The surface covered by this binder lay on the putative ribosomal N-acetyltransferase YdaF from Thermomonosporaceae. It took in the strands and loops near the target's N-terminus and parts of the surrounding helices, forming a largely nonpolar patch with charged side chains at its margins. The binder was a 64-residue miniprotein with two helices joined by a loop. All structures and effects described here came from calculation, and none was measured in the laboratory.

Target sequence: MAMTTPARFVHSLGPDAALLLRTPAIAEAFHELLAANQERLARWDPGACPVPLTLENTRARLETNLRAALDGTQVPVAIATPRPGGWRLVGAANLRVSGRSGEVGYWIDAGHEGRGLVTRTVAVLLDHGFGTLGLQRVILSTAAANHRSRAVADRLGFTLIAGPDRPPAEVVYRLLAGEWTGALSG

Starting binder sequence: MTKDEKEYEKLEKEMDELQEEAFKLLMSYSSNDEGSKETKEKLRELIEKLLEVSKKMEKIKKKQ

Co-folded model of the target and the binder:
Amino acid sequence: MAMTTPARFVHSLGPDAALLLRTPAIAEAFHELLAANQERLARWDPGACPVPLTLENTRARLETNLRAALDGTQVPVAIATPRPGGWRLVGAANLRVSGRSGEVGYWIDAGHEGRGLVTRTVAVLLDHGFGTLGLQRVILSTAAANHRSRAVADRLGFTLIAGPDRPPAEVVYRLLAGEWTGALSG
Amino acid sequence: MTKDEKEYEKLEKEMDELQEEAFKLLMSYSSNDEGSKETKEKLRELIEKLLEVSKKMEKIKKKQ
């Protein structure tokens, strides 16, 4: 099945989803996911796809992401749903770290929107960023017209701090460490 | 099973173990300055091995 990996270790998001670390082990499945979403990513998430989009370039990007994780500057994950014998990749997220600040980015396949997967994913990254990494703030930037992405920021308690000024406009959201209550289960 | 299939299966198991350990370590990364050094070095070893195993698996798949 397309976009499926047999990877065994995941970070659970509940009975219907999990996170995987983005490594070259998922390159074929992740490449298929990128290819299936290429037009939307070019519109909403420029830079998400390697140029040109090939399996070789996808694998190289995954290696780059993993080395950035080693350096402490990224937390690169894929969002997955269960399938017989493995996991279907349905999206991706990243927490980029610079000093005591973070920036979160994410996207999800159109067929899997509206199920809370992104919100749960970003909550895990925020718990990690504020709790484990000691970040003071996390930024989320998105197109003003990207209402689904903005709804995630609102739901997680981010504050709109910039934009929109004019088309094509981006908005910037911020969450401070003191504003994040997290899941008390952690 | 062929030799290549047996080797690939061994590499898959090794990759699963490396991915599990690397993800657990990454998500438990300490804010303690001295602990971060030790943790980073352990993570480096895991990631370099992971990349090595991944290249071996890719090479076997390309033969097919």

In the starting model, the binder's first helix set Q19 against target T23, F23 against the strand residues around target L21, L26 against target A69, and M27 against target H128. In the second helix, binder K40, L43, R44 and I47 surrounded target L70. Binder E48, E58 and K61 formed salt bridges with target R67, R59 and E28, respectively. Each trial introduced mutations into the current lead, which at first was this starting design.

## Trial 1: F23L/Y29I

F23L/Y29I made predicted binding much weaker. The ring of binder F23 had reached target H11, L19, L20, L21 and V77. Leucine kept L20 and L21 and picked up V10, but lost the others. Binder position 29, in the loop, only grazed target T132 and L133 with either side chain, and a new hydrogen bond from binder S31 to the backbone of target L133 did not rescue the design. The smaller side chain at position 23 was the likelier cause, although it was not tested alone.

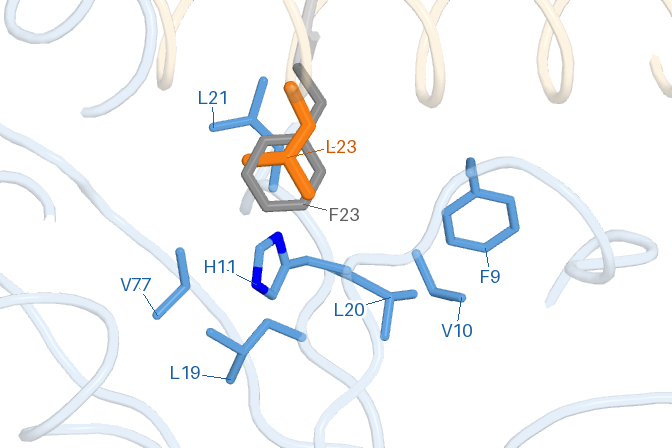
F23L is shown with the old side chain in gray, the new one in orange, and target residues including H11, L19, L21 and V77 in blue. The close-ups each come from a single predicted structure, whose polar contacts are dashed; the discussion ignores those that don't recur across predictions.

## Trial 2: D16H/S28D/E58K

The combination D16H/S28D/E58K came out far behind in the prediction. Binder H16 lay against target P6, A7 and A25, a closer fit than aspartate had made, while D28 gave up the serine's faint contact with target T132. E58K replaced the salt bridge to target R59 with a like-charged pair that hardly met. The bridges from binder E48 to target R67 and from binder K61 to target E28 also disappeared, suggesting that the charge reversal had unsettled the second helix.

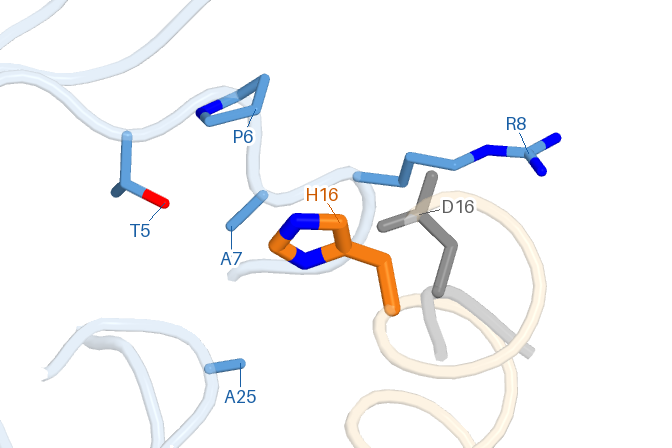
D16H is shown beside target P6, A7, R8 and A25.

## Trial 3: E17D/E20Y/S30N

With E17D/E20Y/S30N, predicted binding was improved. Binder E17 had made no lasting contact, whereas the shorter aspartate formed a salt bridge with target R8. Binder Y20 also rested against R8, in place of the glutamate's contact with target F9. In the binder's loop, S30 had merely brushed target T132, but N30 lay against target L133 and hydrogen bonded to its backbone, a role well suited to an amide side chain. This trial alone could not apportion the gain. All three mutations were carried forward in the current lead.

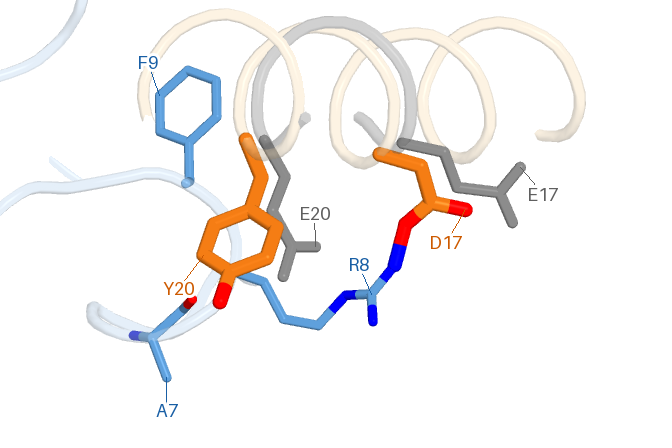
E20Y and E17D are shown with target A7, R8 and F9.

## Trial 4: L26D/L43E

Predicted affinity was far lower for L26D/L43E. Binder L26 had covered target A69, and binder L43 had covered target L70. The variant could not be placed reliably on the target, so its contacts were unknown. Both mutations put a carboxylate where a leucine had met nonpolar surface, and the cost of burying charge without a partner was a plausible explanation.

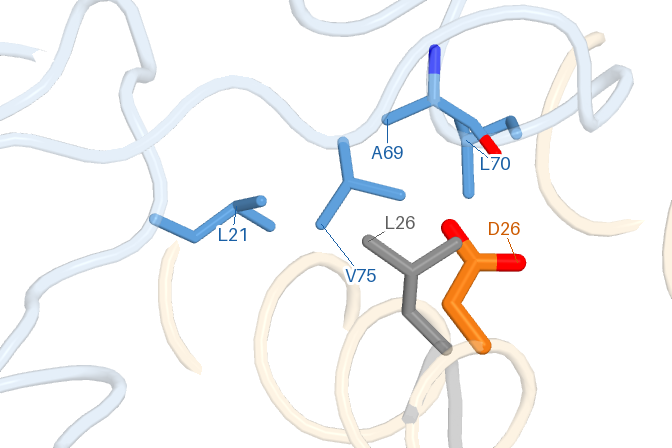
L26D is shown near target L21, A69, L70 and V75.

## Trial 5: Q19L/L26Y

Q19L/L26Y was strongly disfavored by the calculation, which found no dependable binding geometry. Binder Q19 had hydrogen bonded to target T23, something a leucine side chain cannot do. Tyrosine at binder position 26 would also have needed more room than leucine beside target A69. Either the missing polar group or the added bulk could have been responsible.

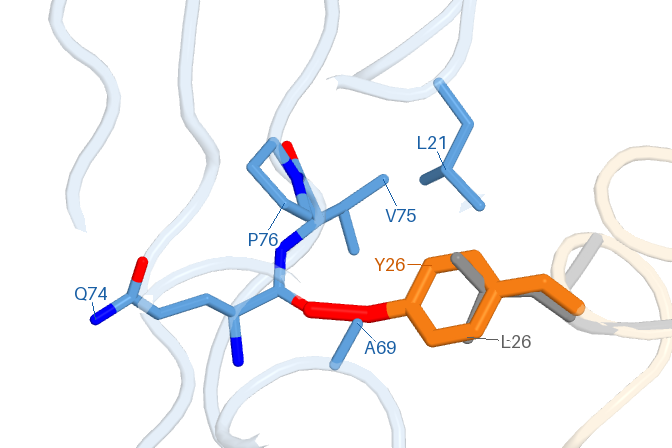
L26Y is shown among target L21, A69, Q74 and V75.

## Trial 6: N32H/I47W/S54K

For N32H/I47W/S54K, predicted binding was sharply reduced. Binder N32 and S54 had been marginal to the interface, near target G72 and P24, respectively, while binder I47 had fitted against target L66 and L70. The model left the variant's position uncertain. A tryptophan too large for that close helix-to-helix contact was a reasonable suspect, but a long, charged lysine beside target P24 might also have interfered.

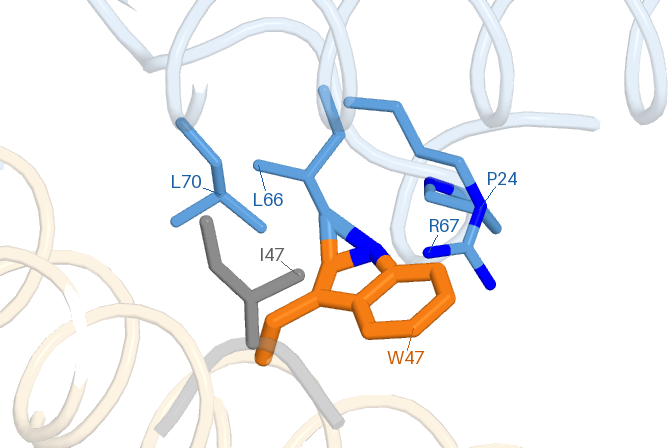
I47W is shown with target L66, R67 and L70.

## Trial 7: F23M/E48Q

The F23M/E48Q variant fell well behind the current lead in the prediction. Binder M23 reached only target V10 and L21, leaving much of the phenylalanine's footprint uncovered. Binder Q48, lacking a negative charge, lost the salt bridge to target R67 and found no other stable partner. The two losses could not be separated, but methionine, like leucine, appeared to be a poor substitute for a broad, flat ring.

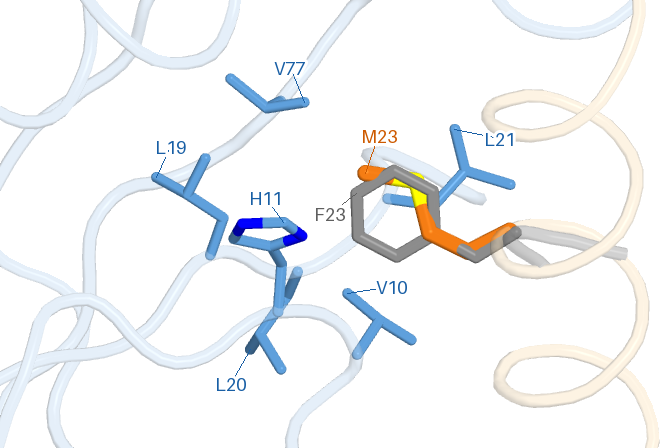
F23M is shown against target V10, H11, L19, L20, L21 and V77.

## Trial 8: Q19L/F23L

Pairing Q19L with F23L gave far weaker predicted binding, and no trustworthy model of the complex emerged. The mutations removed both the side chain that hydrogen bonded to target T23 and the ring that spanned target L19, L20, L21 and V77. Since they lay about one turn apart on the binder's first helix, they may have undermined the same stretch of interface.

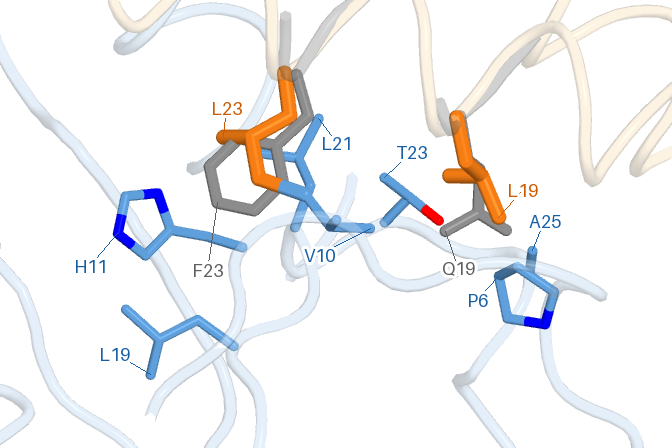
F23L and Q19L are shown with target L19, L21, T23 and A25.

## Trial 9: F23L/L26Y

The calculation heavily disfavored F23L/L26Y and could not settle on how the variant sat on the target. This pair took an aromatic ring away from the target strand around L21 and added one beside target A69. A ring at binder position 26 evidently did not make up for its loss at position 23, which suggested that the placement of bulk mattered more than its total amount.

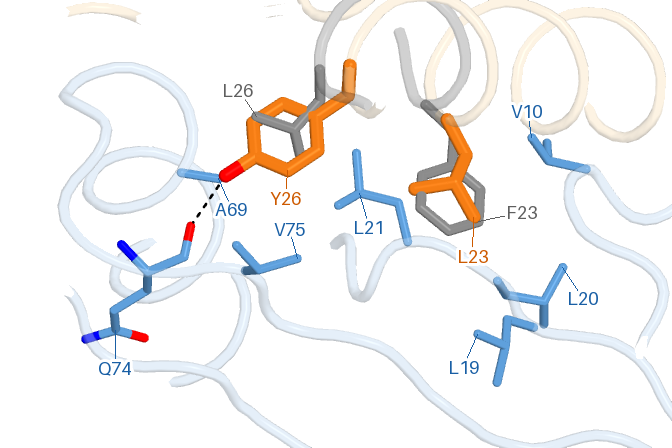
F23L and L26Y are shown near target L19, L21, A69 and V75.

## Trial 10: D17E/Y20E

D17E/Y20E left predicted binding essentially unchanged. Binder position 17 lost its salt bridge with target R8, and position 20 moved from R8 back to target F9, which binder F23 and K24 now also contacted. Because this variant differed from the starting design only by S30N, it pointed to the loop asparagine as the main source of the gain in trial 3. The current lead kept D17 and Y20.

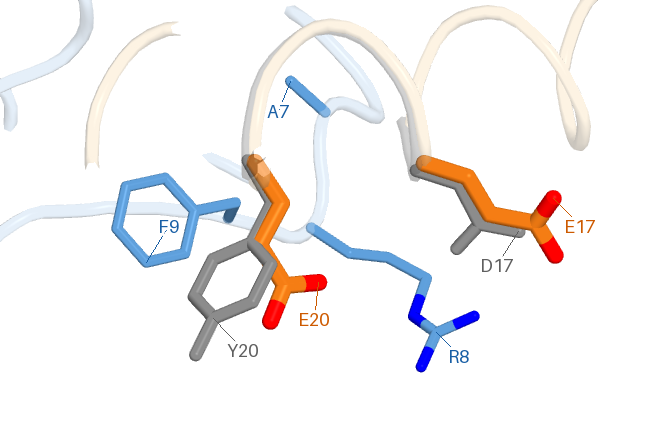
Y20E and D17E are shown beside target A7, R8 and F9.

## Trial 11: D16G/L26R

Predicted affinity was lower with D16G/L26R. In the current lead, binder D16 formed a salt bridge with target R8, whereas glycine, which also tends to destabilize helices, only skimmed target P6. Binder R26 kept the leucine's contact with target A69 and added hydrogen bonds to the backbone of target A69 and Q74. Binder Y29 gained contact with target L70 and a hydrogen bond to its backbone, but binder N30 lost its bond to target L133. The new hydrogen bonds apparently did not repay these losses, and neither mutation was kept.

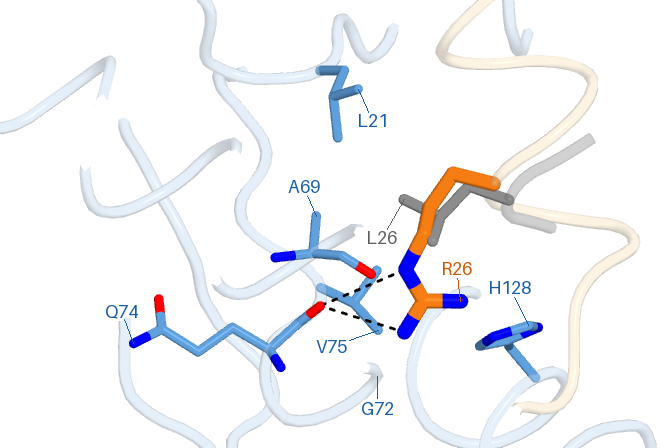
L26R is shown with target A69, G72, Q74 and V75.

## Trial 12: L51W/E58M

L51W/E58M greatly reduced predicted binding. Binder L51 had lain against target P24 and E63, but tryptophan turned to target L66 and R67, while binder L50 took up contact with P24. The salt bridge between binder E48 and target R67 was lost, perhaps because the large ring crowded the arginine. Binder M58 still touched target R59 but could not pair with its charge.

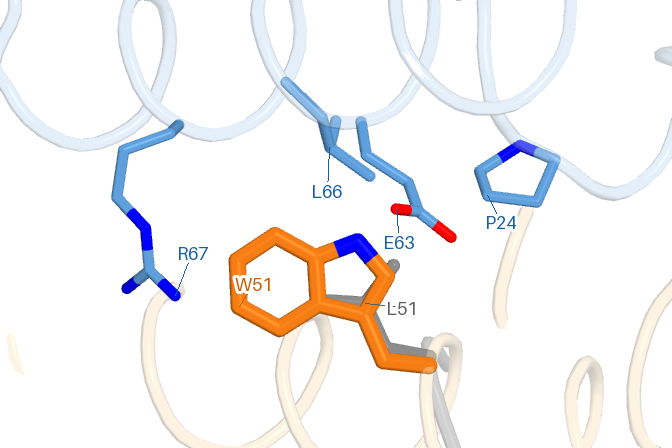
L51W is shown among target P24, E63, L66 and R67.

## Trial 13: S31H/L50I

After S31H/L50I, predicted affinity was about the same. Binder H31 made fuller contact with target G72 than serine had, and I50 met target T23 just as leucine did. Elsewhere, binder F23 gained target F9 and binder Y20 lost target R8. The extra loop contact and the conservative aliphatic exchange seemed to be tolerated without net benefit, and they were not adopted.

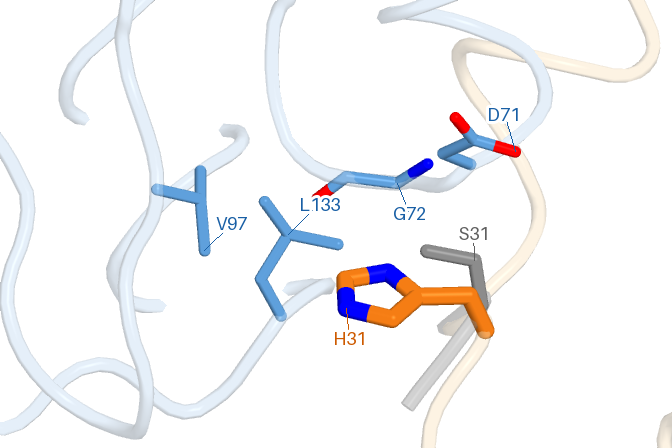
S31H is shown near target D71, G72 and L133.

## Trial 14: D17I/Y20K

D17I/Y20K made no appreciable difference to predicted binding. Binder I17 had no persistent partner in place of the salt bridge to target R8, and K20 lay against target V10 instead of R8. Together with trial 10, this suggested that these two binder positions accepted quite varied chemistry and that their contacts with R8 contributed little. The current lead stayed as it was.

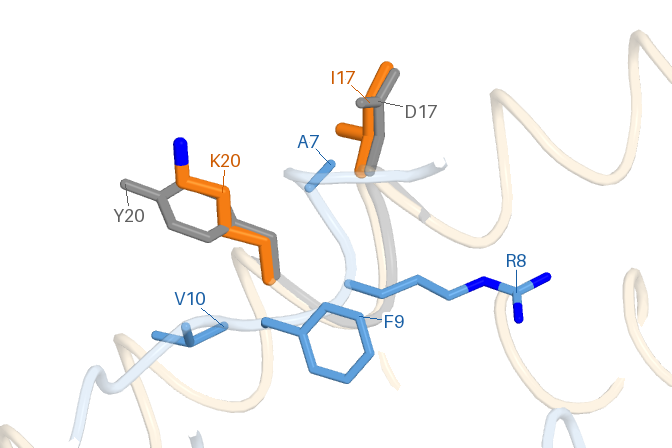
Y20K and D17I are shown with target R8, F9 and V10.

## Trial 15: Q19S/E58I

Q19S/E58I came out ahead in the prediction. Binder S19 preserved the hydrogen bond to target T23 with a shorter side chain, and I58 stayed against target R59 without the salt bridge. Binder M15 gained contact with target P24, and binder L50 with target P24 and L66. The smaller serine may have let the helices settle closer to the target, although neither mutation was isolated. The result also showed that the bridge to R59 was dispensable in this setting, so its loss alone was unlikely to explain trials 2 and 12. Both mutations were carried forward.

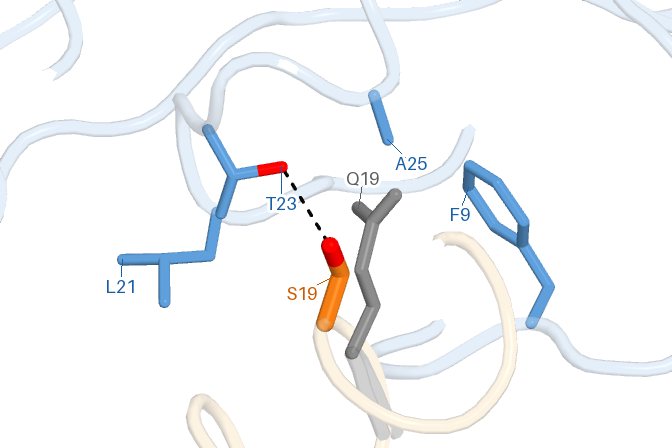
Q19S is shown beside target L21, T23 and A25.

## What the predictions favored

The best design was that of trial 15, which carried E17D/Q19S/E20Y/S30N/E58I. It had a confidently modelled interface and much stronger predicted binding than the starting design.

Final binder sequence: MTKDEKEYEKLEKEMDDLSYEAFKLLMSYNSNDEGSKETKEKLRELIEKLLEVSKKMIKIKKKQ

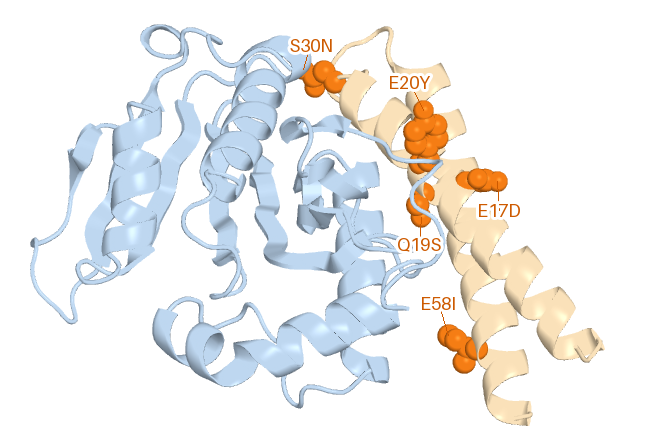
The final complex is shown with the target in pale blue, the binder in pale orange, and the side chains that differ from the start as orange spheres.

The predictions favored a nonpolar core with closely matched side chains. Binder position 23 was best served by phenylalanine, spread over target V10, L19, L20, L21 and V77. Medium-sized aliphatic residues suited binder positions 26, 43, 47, 50 and 51, which covered target A69, L70, L66, T23, P24 and E63. Around this core, the favored design had a small hydrogen-bonding residue at position 19 for target T23, an asparagine at position 30 for the backbone of target L133, and a glutamate at position 48 for target R67. Binder positions 17 and 20 were permissive, and position 58 did not need a negative charge.

Because mutations were tested in groups, the warnings applied to combinations more firmly than to single residues. The calculation disfavored designs that replaced the ring at binder position 23, put charge at 26 or 43, placed large aromatics at 26, 47 or 51, removed the polar group at 19, or set a lysine at 58 opposite target R59.